Design review of an antibody Fv against a ClpS core domain

The site on this target, an adaptor protein ClpS core domain-containing protein from Emiliania huxleyi, posed a problem of mixed chemistry. Across two helical stretches and their neighboring loops and strand, leucines and aromatic rings lay among glutamates, an aspartate and lysines. A binder had to cover the nonpolar surface without stranding the charges beside it. All structures and binding effects described here were computed, and none was observed in an experiment.

Target sequence: KFKLLLFNDTMNKREYVARILQQSVPGLTAADAYLIMQKAHKSGMAVVGVFELAEAYCDLLKAGGLIASVTEDE

Starting Fv, heavy and light variable domains: VH: QVQLQESGPGLVKPSQTLSLTCTVSAYSSSSLANWNWIRQHPGKGLEWIGYILGSGKAKYNPSLKSRVTISRDTSKNQFSLKLSSVTAADTAVYYCARMGAGLLLGSWGQGTTLTVSS VL: DIQMTQSPSSLSASVGDRVTITCRASQNINAFLAWYQQKPGKVPKPLIYSASRLHSGVPSRFSGSGSGTDFTLTISSLQPEDVATYFCHQTESLPITFGAGTKLELK

The predicted pose of the binder on its target:
Amino acid sequence: KFKLLLFNDTMNKREYVARILQQSVPGLTAADAYLIMQKAHKSGMAVVGVFELAEAYCDLLKAGGLIASVTEDE
Amino acid sequence: QVQLQESGPGLVKPSQTLSLTCTVSAYSSSSLANWNWIRQHPGKGLEWIGYILGSGKAKYNPSLKSRVTISRDTSKNQFSLKLSSVTAADTAVYYCARMGAGLLLGSWGQGTTLTVSS
Amino acid sequence: DIQMTQSPSSLSASVGDRVTITCRASQNINAFLAWYQQKPGKVPKPLIYSASRLHSGVPSRFSGSGSGTDFTLTISSLQPEDVATYFCHQTESLPITFGAGTKLELK
Repeated sequence: KFKLLLFNDTMNKREYVARILQQSVPGLTAADAYLIMQKAHKSGMAVVGVFELAEAYCDLLKAGGLIASVTEDE
Repeated sequence: QVQLQESGPGLVKPSQTLSLTCTVSAYSSSSLANWNWIRQHPGKGLEWIGYILGSGKAKYNPSLKSRVTISRDTSKNQFSLKLSSVTAADTAVYYCARMGAGLLLGSWGQGTTLTVSS
Repeated sequence: DIQMTQSPSSLSASVGDRVTITCRASQNINAFLAWYQQKPGKVPKPLIYSASRLHSGVPSRFSGSGSGTDFTLTISSLQPEDVATYFCHQTESLPITFGAGTKLELK
């Protein structure tokens, strides 16, 4: 499985970032998405979650204009 | 408003390589999308063949992995499927599909029938 | 591989009936499940994603529920245009796998 990472985004509004997260990744509540976005804003980066298909979610987030990446979860 | 269209030979002989192309409409922000090939055997359910990510990385069903290659040509808004060493078991309707939110296959091509017959 | 078992394999119902179709996963797939409708001679059409979220343009009589291993697609009041085969699929794990389908017919 891989960690899906979200990075701080100065181009998109926070509401938009949270909405794209919630829409793209199953199981995220509105509250979860908001907290993840907030952590990325405050800390520069946040872990969205750990998924086998994290690369597919990463592409969806990037298609929505977000800054995202994946890394192996050991 | 993404539209997909499969094209391919319709009939292929055993042991040959099947080559299919999916053309994506020009209105797509699709260079970053996840593109899938799926097939449906006669009178049966759906089988995932594989996908290619926006990054160009492909993943395949292990049942087919030694015989399958998925690639893309971003300059033509196309992605393709090659399936080698076909047998009668590969007779199916082949679909291309775009994967969206929640990894839903939200847009599907019309499907193209492949028959493997001698 | 995660097996998706659909039941029933077929059913008949009358216009106006409440219809329930189930999918069971061989292991926990959380909410990583979608439902599709396929009419004869037509391509599959998305209905539900993330187990319970209605895809854009899908009538509100369709709903999905469940998490973990047991999932349900419900049509609250069957319409004639709902005659189709319904499939689920999981995206928790590769390979992506589909249920064998449930054929729904009018009585």

Residues are numbered sequentially along each chain, without an antibody numbering scheme. Binder residues are labeled heavy or light, and all others belong to the target. At the start, the heavy chain lay along the target helix carrying E55, A56 and D59, while the light chain met K1, P26 and the stretch from F51 to L53. Each trial made one replacement in the running best.

The first trial was heavy A101→P, in CDR-H3. All told, this variant was predicted to bind the target much more strongly, and it became the running best. Alanine had only grazed target Q23, S24 and L60, and proline did the same, although heavy A33 now rested against target D59. These contacts hardly explained so large a gain. Proline restricts the backbone, so it may have steadied the loop that presented heavy G102 to target S24 and heavy L103 to the nonpolar surface.

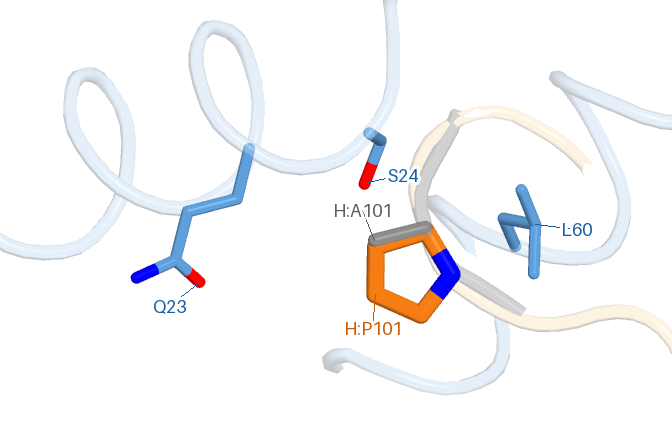
Heavy A101→P beside target Q23, S24 and L60, with the old side chain in gray, the new one in orange and target residues in blue. Throughout, dashed lines are the polar contacts of just the one model drawn; the text counts only contacts that most of the models share.

Given heavy G54→H, in CDR-H2, predicted binding dropped sharply, and glycine was kept. Both residues made a backbone hydrogen bond to target D59. Elsewhere, heavy A33 lost its contact with D59, while heavy L32 touched target A63 and heavy K57 lay against target E55. That exchange did not account for the loss. Glycine can adopt backbone angles that are costly for other residues, and histidine may have strained the turn.

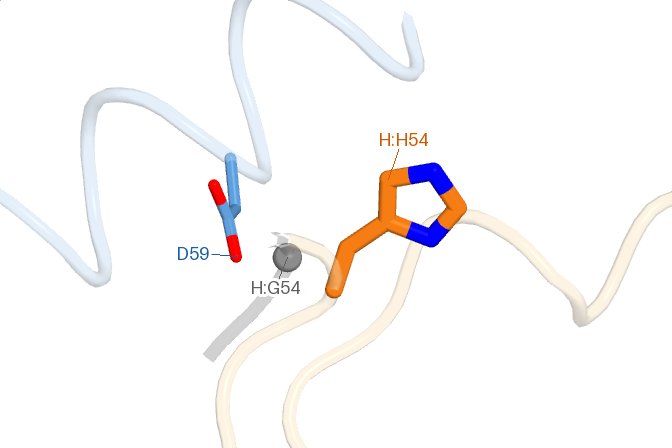
Heavy G54→H near target D59.

The next trial assessed light Y49→L, a framework replacement, and the variant was expected to bind less strongly than the running best. Tyrosine had brushed target Q23, whereas leucine made no lasting contact. Light R53 gained a hydrogen bond to the Q23 backbone and heavy K57 settled against target E55, but heavy A33 left target D59. The tyrosine ring, which was retained, may have supported the neighboring loops more than its faint target contact suggested.

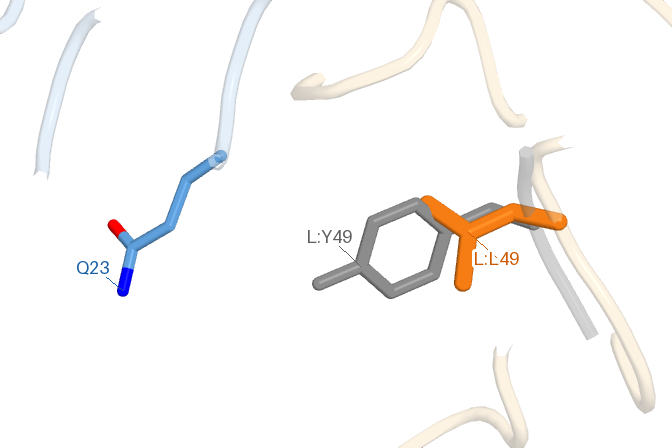
Light Y49→L near target Q23.

Applied to the running best, heavy L32→Y in CDR-H1 favored binding in the model and was carried forward. Leucine had touched target K62 and A63 in the starting design, but had no stable contact once heavy P101 was in place. Tyrosine lay across target D59, K62 and A63, while heavy A33 gave up its contact with D59. The gain plausibly came from covering this part of the helix, where the carbon chain of a lysine and the methyl of an alanine offered nonpolar surface.

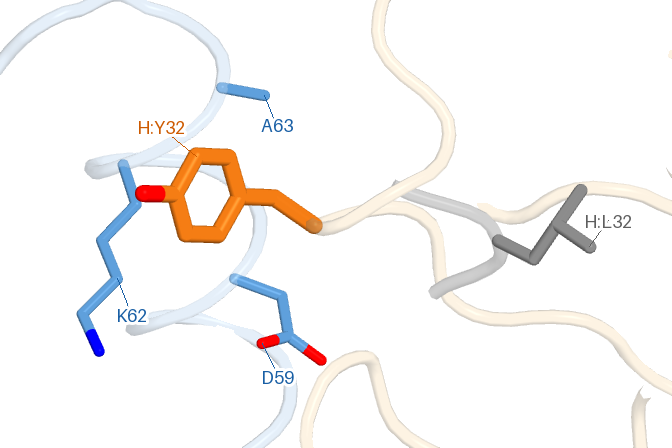
Heavy L32→Y with target D59, K62 and A63, the old binder laid onto the new pose.

When heavy K59→Y was introduced into CDR-H2, predicted binding stayed about the same, so lysine remained. The lysine had formed a salt bridge with target E55. Tyrosine instead hydrogen-bonded to that glutamate and leaned against it. A neutral donor thus appeared to serve about as well as a positive charge here.

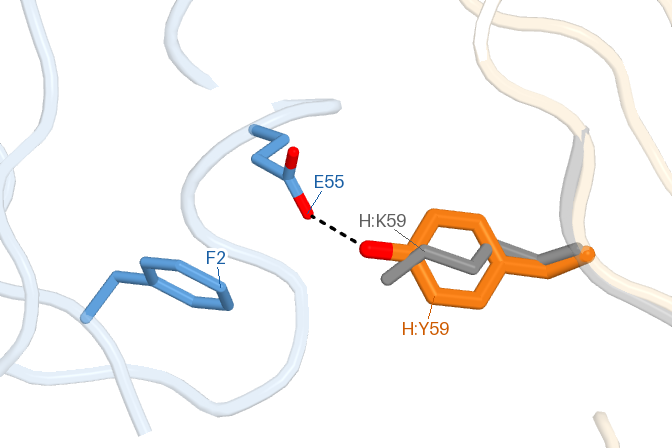
Heavy K59→Y with target F2 and E55.

Per the model, heavy A33→S in CDR-H1 probably left recognition of the target intact, and the running best did not change. Alanine had been in marginal contact with target D59, and serine had no consistent partner. The added hydroxyl found no hydrogen bond to the target, and losing so faint a contact seemed to cost little.

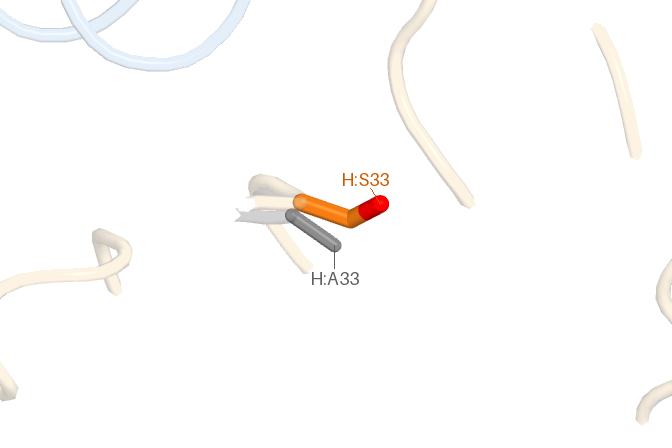
Heavy A33→S, with no target residue close enough to be drawn.

On balance, the heavy N34→R variant, also in CDR-H1, was computed to bind far more weakly and was set aside. Asparagine had hydrogen-bonded to the target A56 backbone in the starting design, and by now sat just within reach of A56 and D59. With arginine, the complex could not be placed reliably, so no new contacts could be read. A positive charge might seem suited to the nearby carboxylates, but the long side chain may not have fitted against the helix.

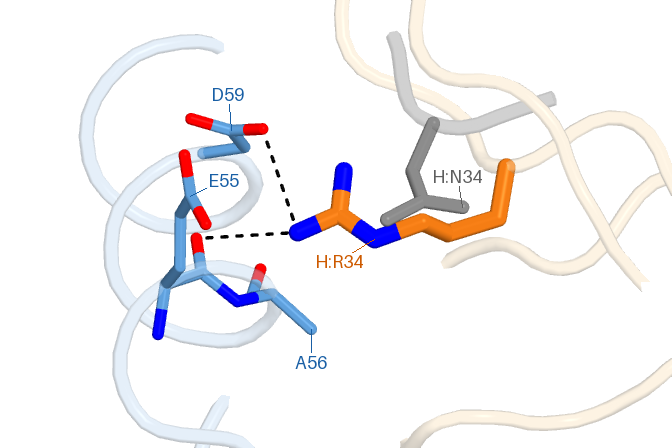
Heavy N34→R near target E55, A56 and D59.

With heavy L53→W in CDR-H2, predicted binding fell steeply, and leucine stayed. The leucine had nestled against target E55 and A56, whereas the tryptophan variant gave no trustworthy arrangement of the complex. Alanine's short side chain lets a partner approach the helix closely, and a rigid indole may have been too bulky for that approach.

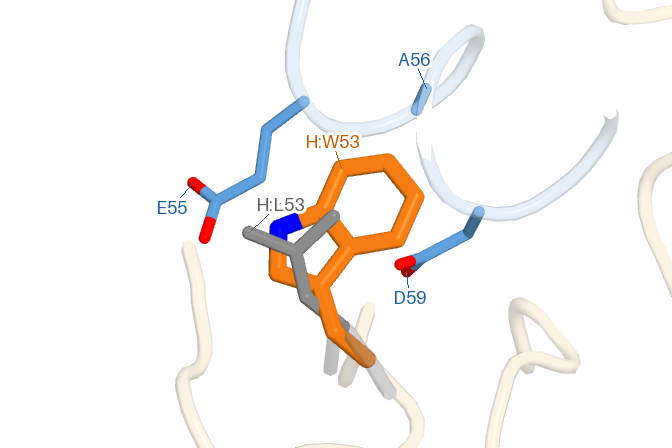
Heavy L53→W near target E55, A56 and D59.

Heavy L53→F was assessed at the same position, and this variant was predicted to bind less strongly than the running best. Phenylalanine kept leucine's contacts with target E55 and A56, so the difference did not lie in which residues were touched. Its penalty was smaller than tryptophan's, consistent with a space that suited a branched aliphatic side chain and took rings less well as they grew. Leucine was again retained.

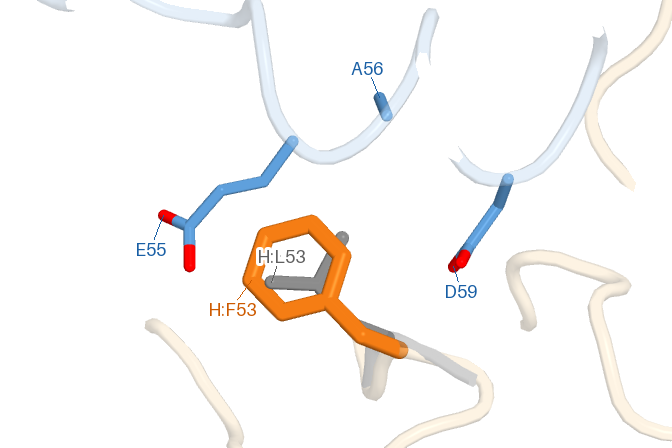
Heavy L53→F near target E55, A56 and D59.

In the running best, light L94→M in CDR-L3 was modeled as binding-neutral and was not adopted. Methionine preserved both the backbone hydrogen bond to target E52 and the nonpolar contact with target L53, and heavy Y51 gained a contact with target A56. The hydrogen bond did not involve the side chain, and either hydrophobic residue apparently covered the target leucine adequately.

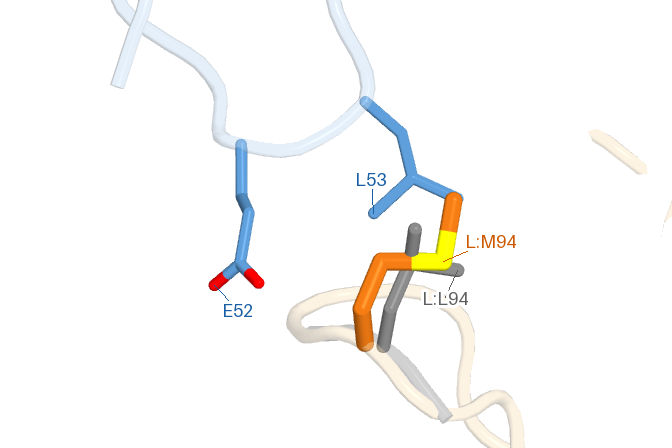
Light L94→M with target E52 and L53.

If heavy K59→M was introduced, binding was expected to hold roughly steady, so the running best stood. Methionine gave up the salt bridge to target E55 and made no regular target contact, and light I96 lost its touch on target L53. Together with the tyrosine result, this suggested that the bridge contributed little net benefit. Exposed ion pairs often barely repay the cost of shedding water, and heavy K57 was also near E55.

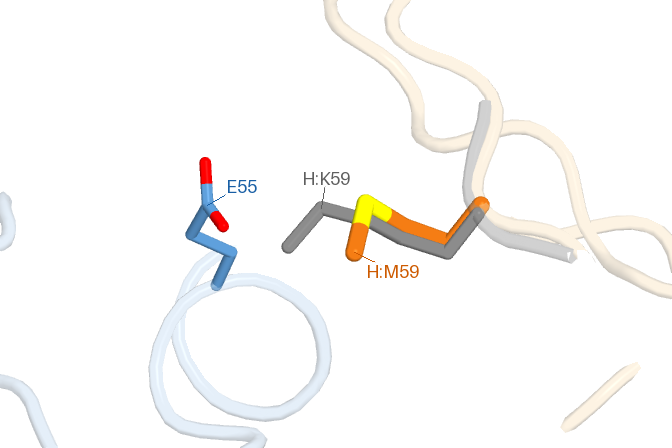
Heavy K59→M near target E55.

According to the model, heavy P101→I probably impaired recognition of the target, and proline was kept. Isoleucine pressed against target Q23, where proline had only skimmed Q23, S24 and L60. A firmer contact therefore did not bring a better prediction. Proline had now outperformed both a smaller and a larger nonpolar residue, which supported the inference that its value lay in shaping CDR-H3.

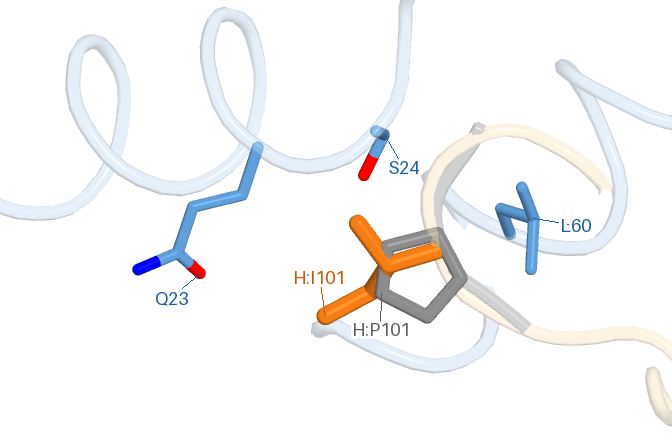
Heavy P101→I with target Q23, S24 and L60.

Overall, the heavy Y32→I variant was predicted to bind about as well as the running best, which kept tyrosine. Isoleucine held the contacts with target D59 and K62 but not the one with A63. Neither the ring nor its hydroxyl seemed essential. What tyrosine and isoleucine shared, and the earlier leucine had lacked, was steady coverage of D59 and K62.

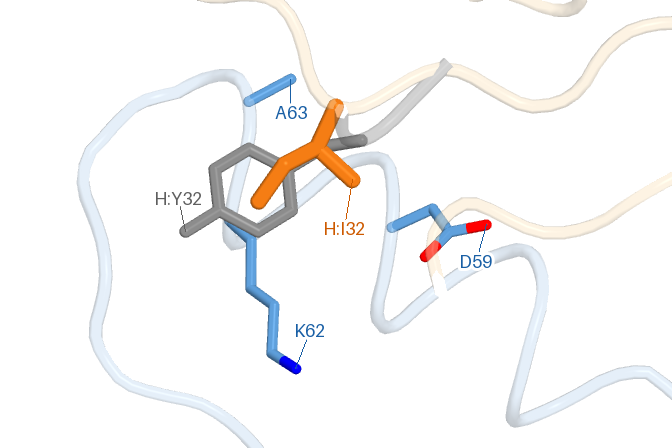
Heavy Y32→I with target D59, K62 and A63.

Computed binding, given heavy L103→E in CDR-H3, dropped heavily, and the replacement was discarded. Leucine had sat among target L53, A56, Y57 and L60, the nonpolar center of the site. With glutamate, no dependable binding geometry emerged. The likely reason was that a carboxylate would have to shed water there without a positive partner, while the leucine's hydrophobic contact was lost as well.

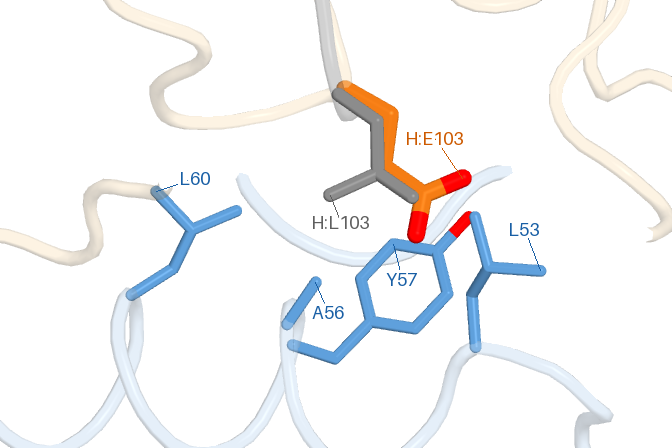
Heavy L103→E with target L53, A56, Y57 and L60, the variant laid onto the earlier design's pose.

The light F32→E variant, in CDR-L1, was assessed as binding more strongly in the model, and it became the running best. Phenylalanine had lain against target P26 and F51. Glutamate lost P26, stayed against F51 and added a hydrogen bond to target Y57. Meanwhile, light S93 lost its hydrogen bond to target E52, and light E92 came close to that like charge. The bond to Y57 may have outweighed these costs, since a tyrosine hydroxyl is a good donor for a carboxylate.

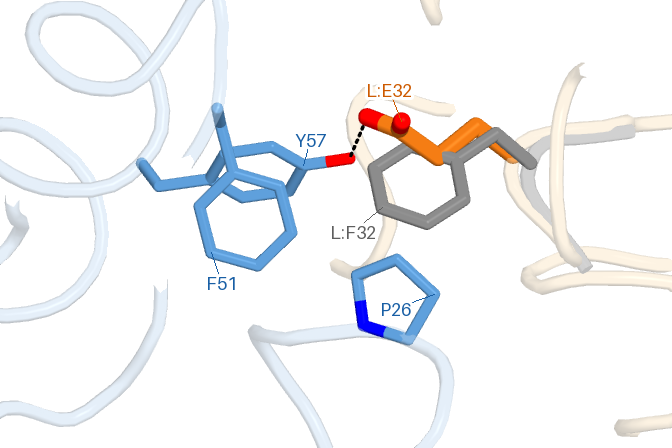
Light F32→E with target P26, F51 and Y57.

Applied to that design, heavy N34→L strongly disfavored predicted binding, and asparagine stayed. Leucine made firm contacts with target A56 and L60, where asparagine had only lightly met A56 and D59, and light I96 lost its contact with target L53. The added nonpolar contact did not explain the decline. Since arginine had also fared badly, the position may have needed a compact, neutral polar residue to keep the surrounding loops seated.

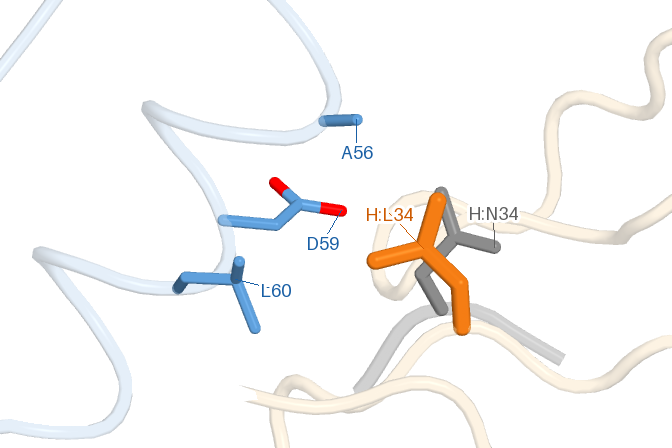
Heavy N34→L with target A56, D59 and L60.

The best design overall carried heavy A101→P, heavy L32→Y and light F32→E. It was predicted to bind far better than the starting Fv, and its interface was modeled with confidence.

Final sequence: VH: QVQLQESGPGLVKPSQTLSLTCTVSAYSSSSYANWNWIRQHPGKGLEWIGYILGSGKAKYNPSLKSRVTISRDTSKNQFSLKLSSVTAADTAVYYCARMGPGLLLGSWGQGTTLTVSS VL: DIQMTQSPSSLSASVGDRVTITCRASQNINAELAWYQQKPGKVPKPLIYSASRLHSGVPSRFSGSGSGTDFTLTISSLQPEDVATYFCHQTESLPITFGAGTKLELK

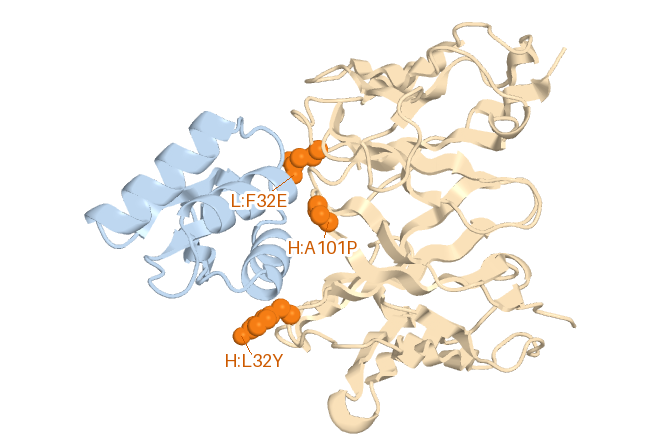
The whole final complex, with the target in pale blue, the binder in pale orange and the side chains that differ from the start as orange spheres.

For this target, the predictions favored leucine at heavy 103 to cover target L53, A56, Y57 and L60, with proline at heavy 101 in the same loop. Along the helix, they favored leucine at heavy 53 against E55 and A56, glycine at heavy 54 with its backbone bonded to D59, asparagine at heavy 34, and tyrosine or isoleucine at heavy 32 over D59 and K62. On the light chain, they favored glutamate at 32 to pair with target Y57 and tyrosine at 49, and accepted leucine or methionine at 94 against target L53. Heavy 33 and heavy 59 tolerated the replacements tried, while the closeness of light E92 to target E52 remained an untested concern. The predictions argued against a negative charge in the nonpolar center, rings at heavy 53, histidine at heavy 54, arginine or leucine at heavy 34, and giving up proline at heavy 101 for extra contact.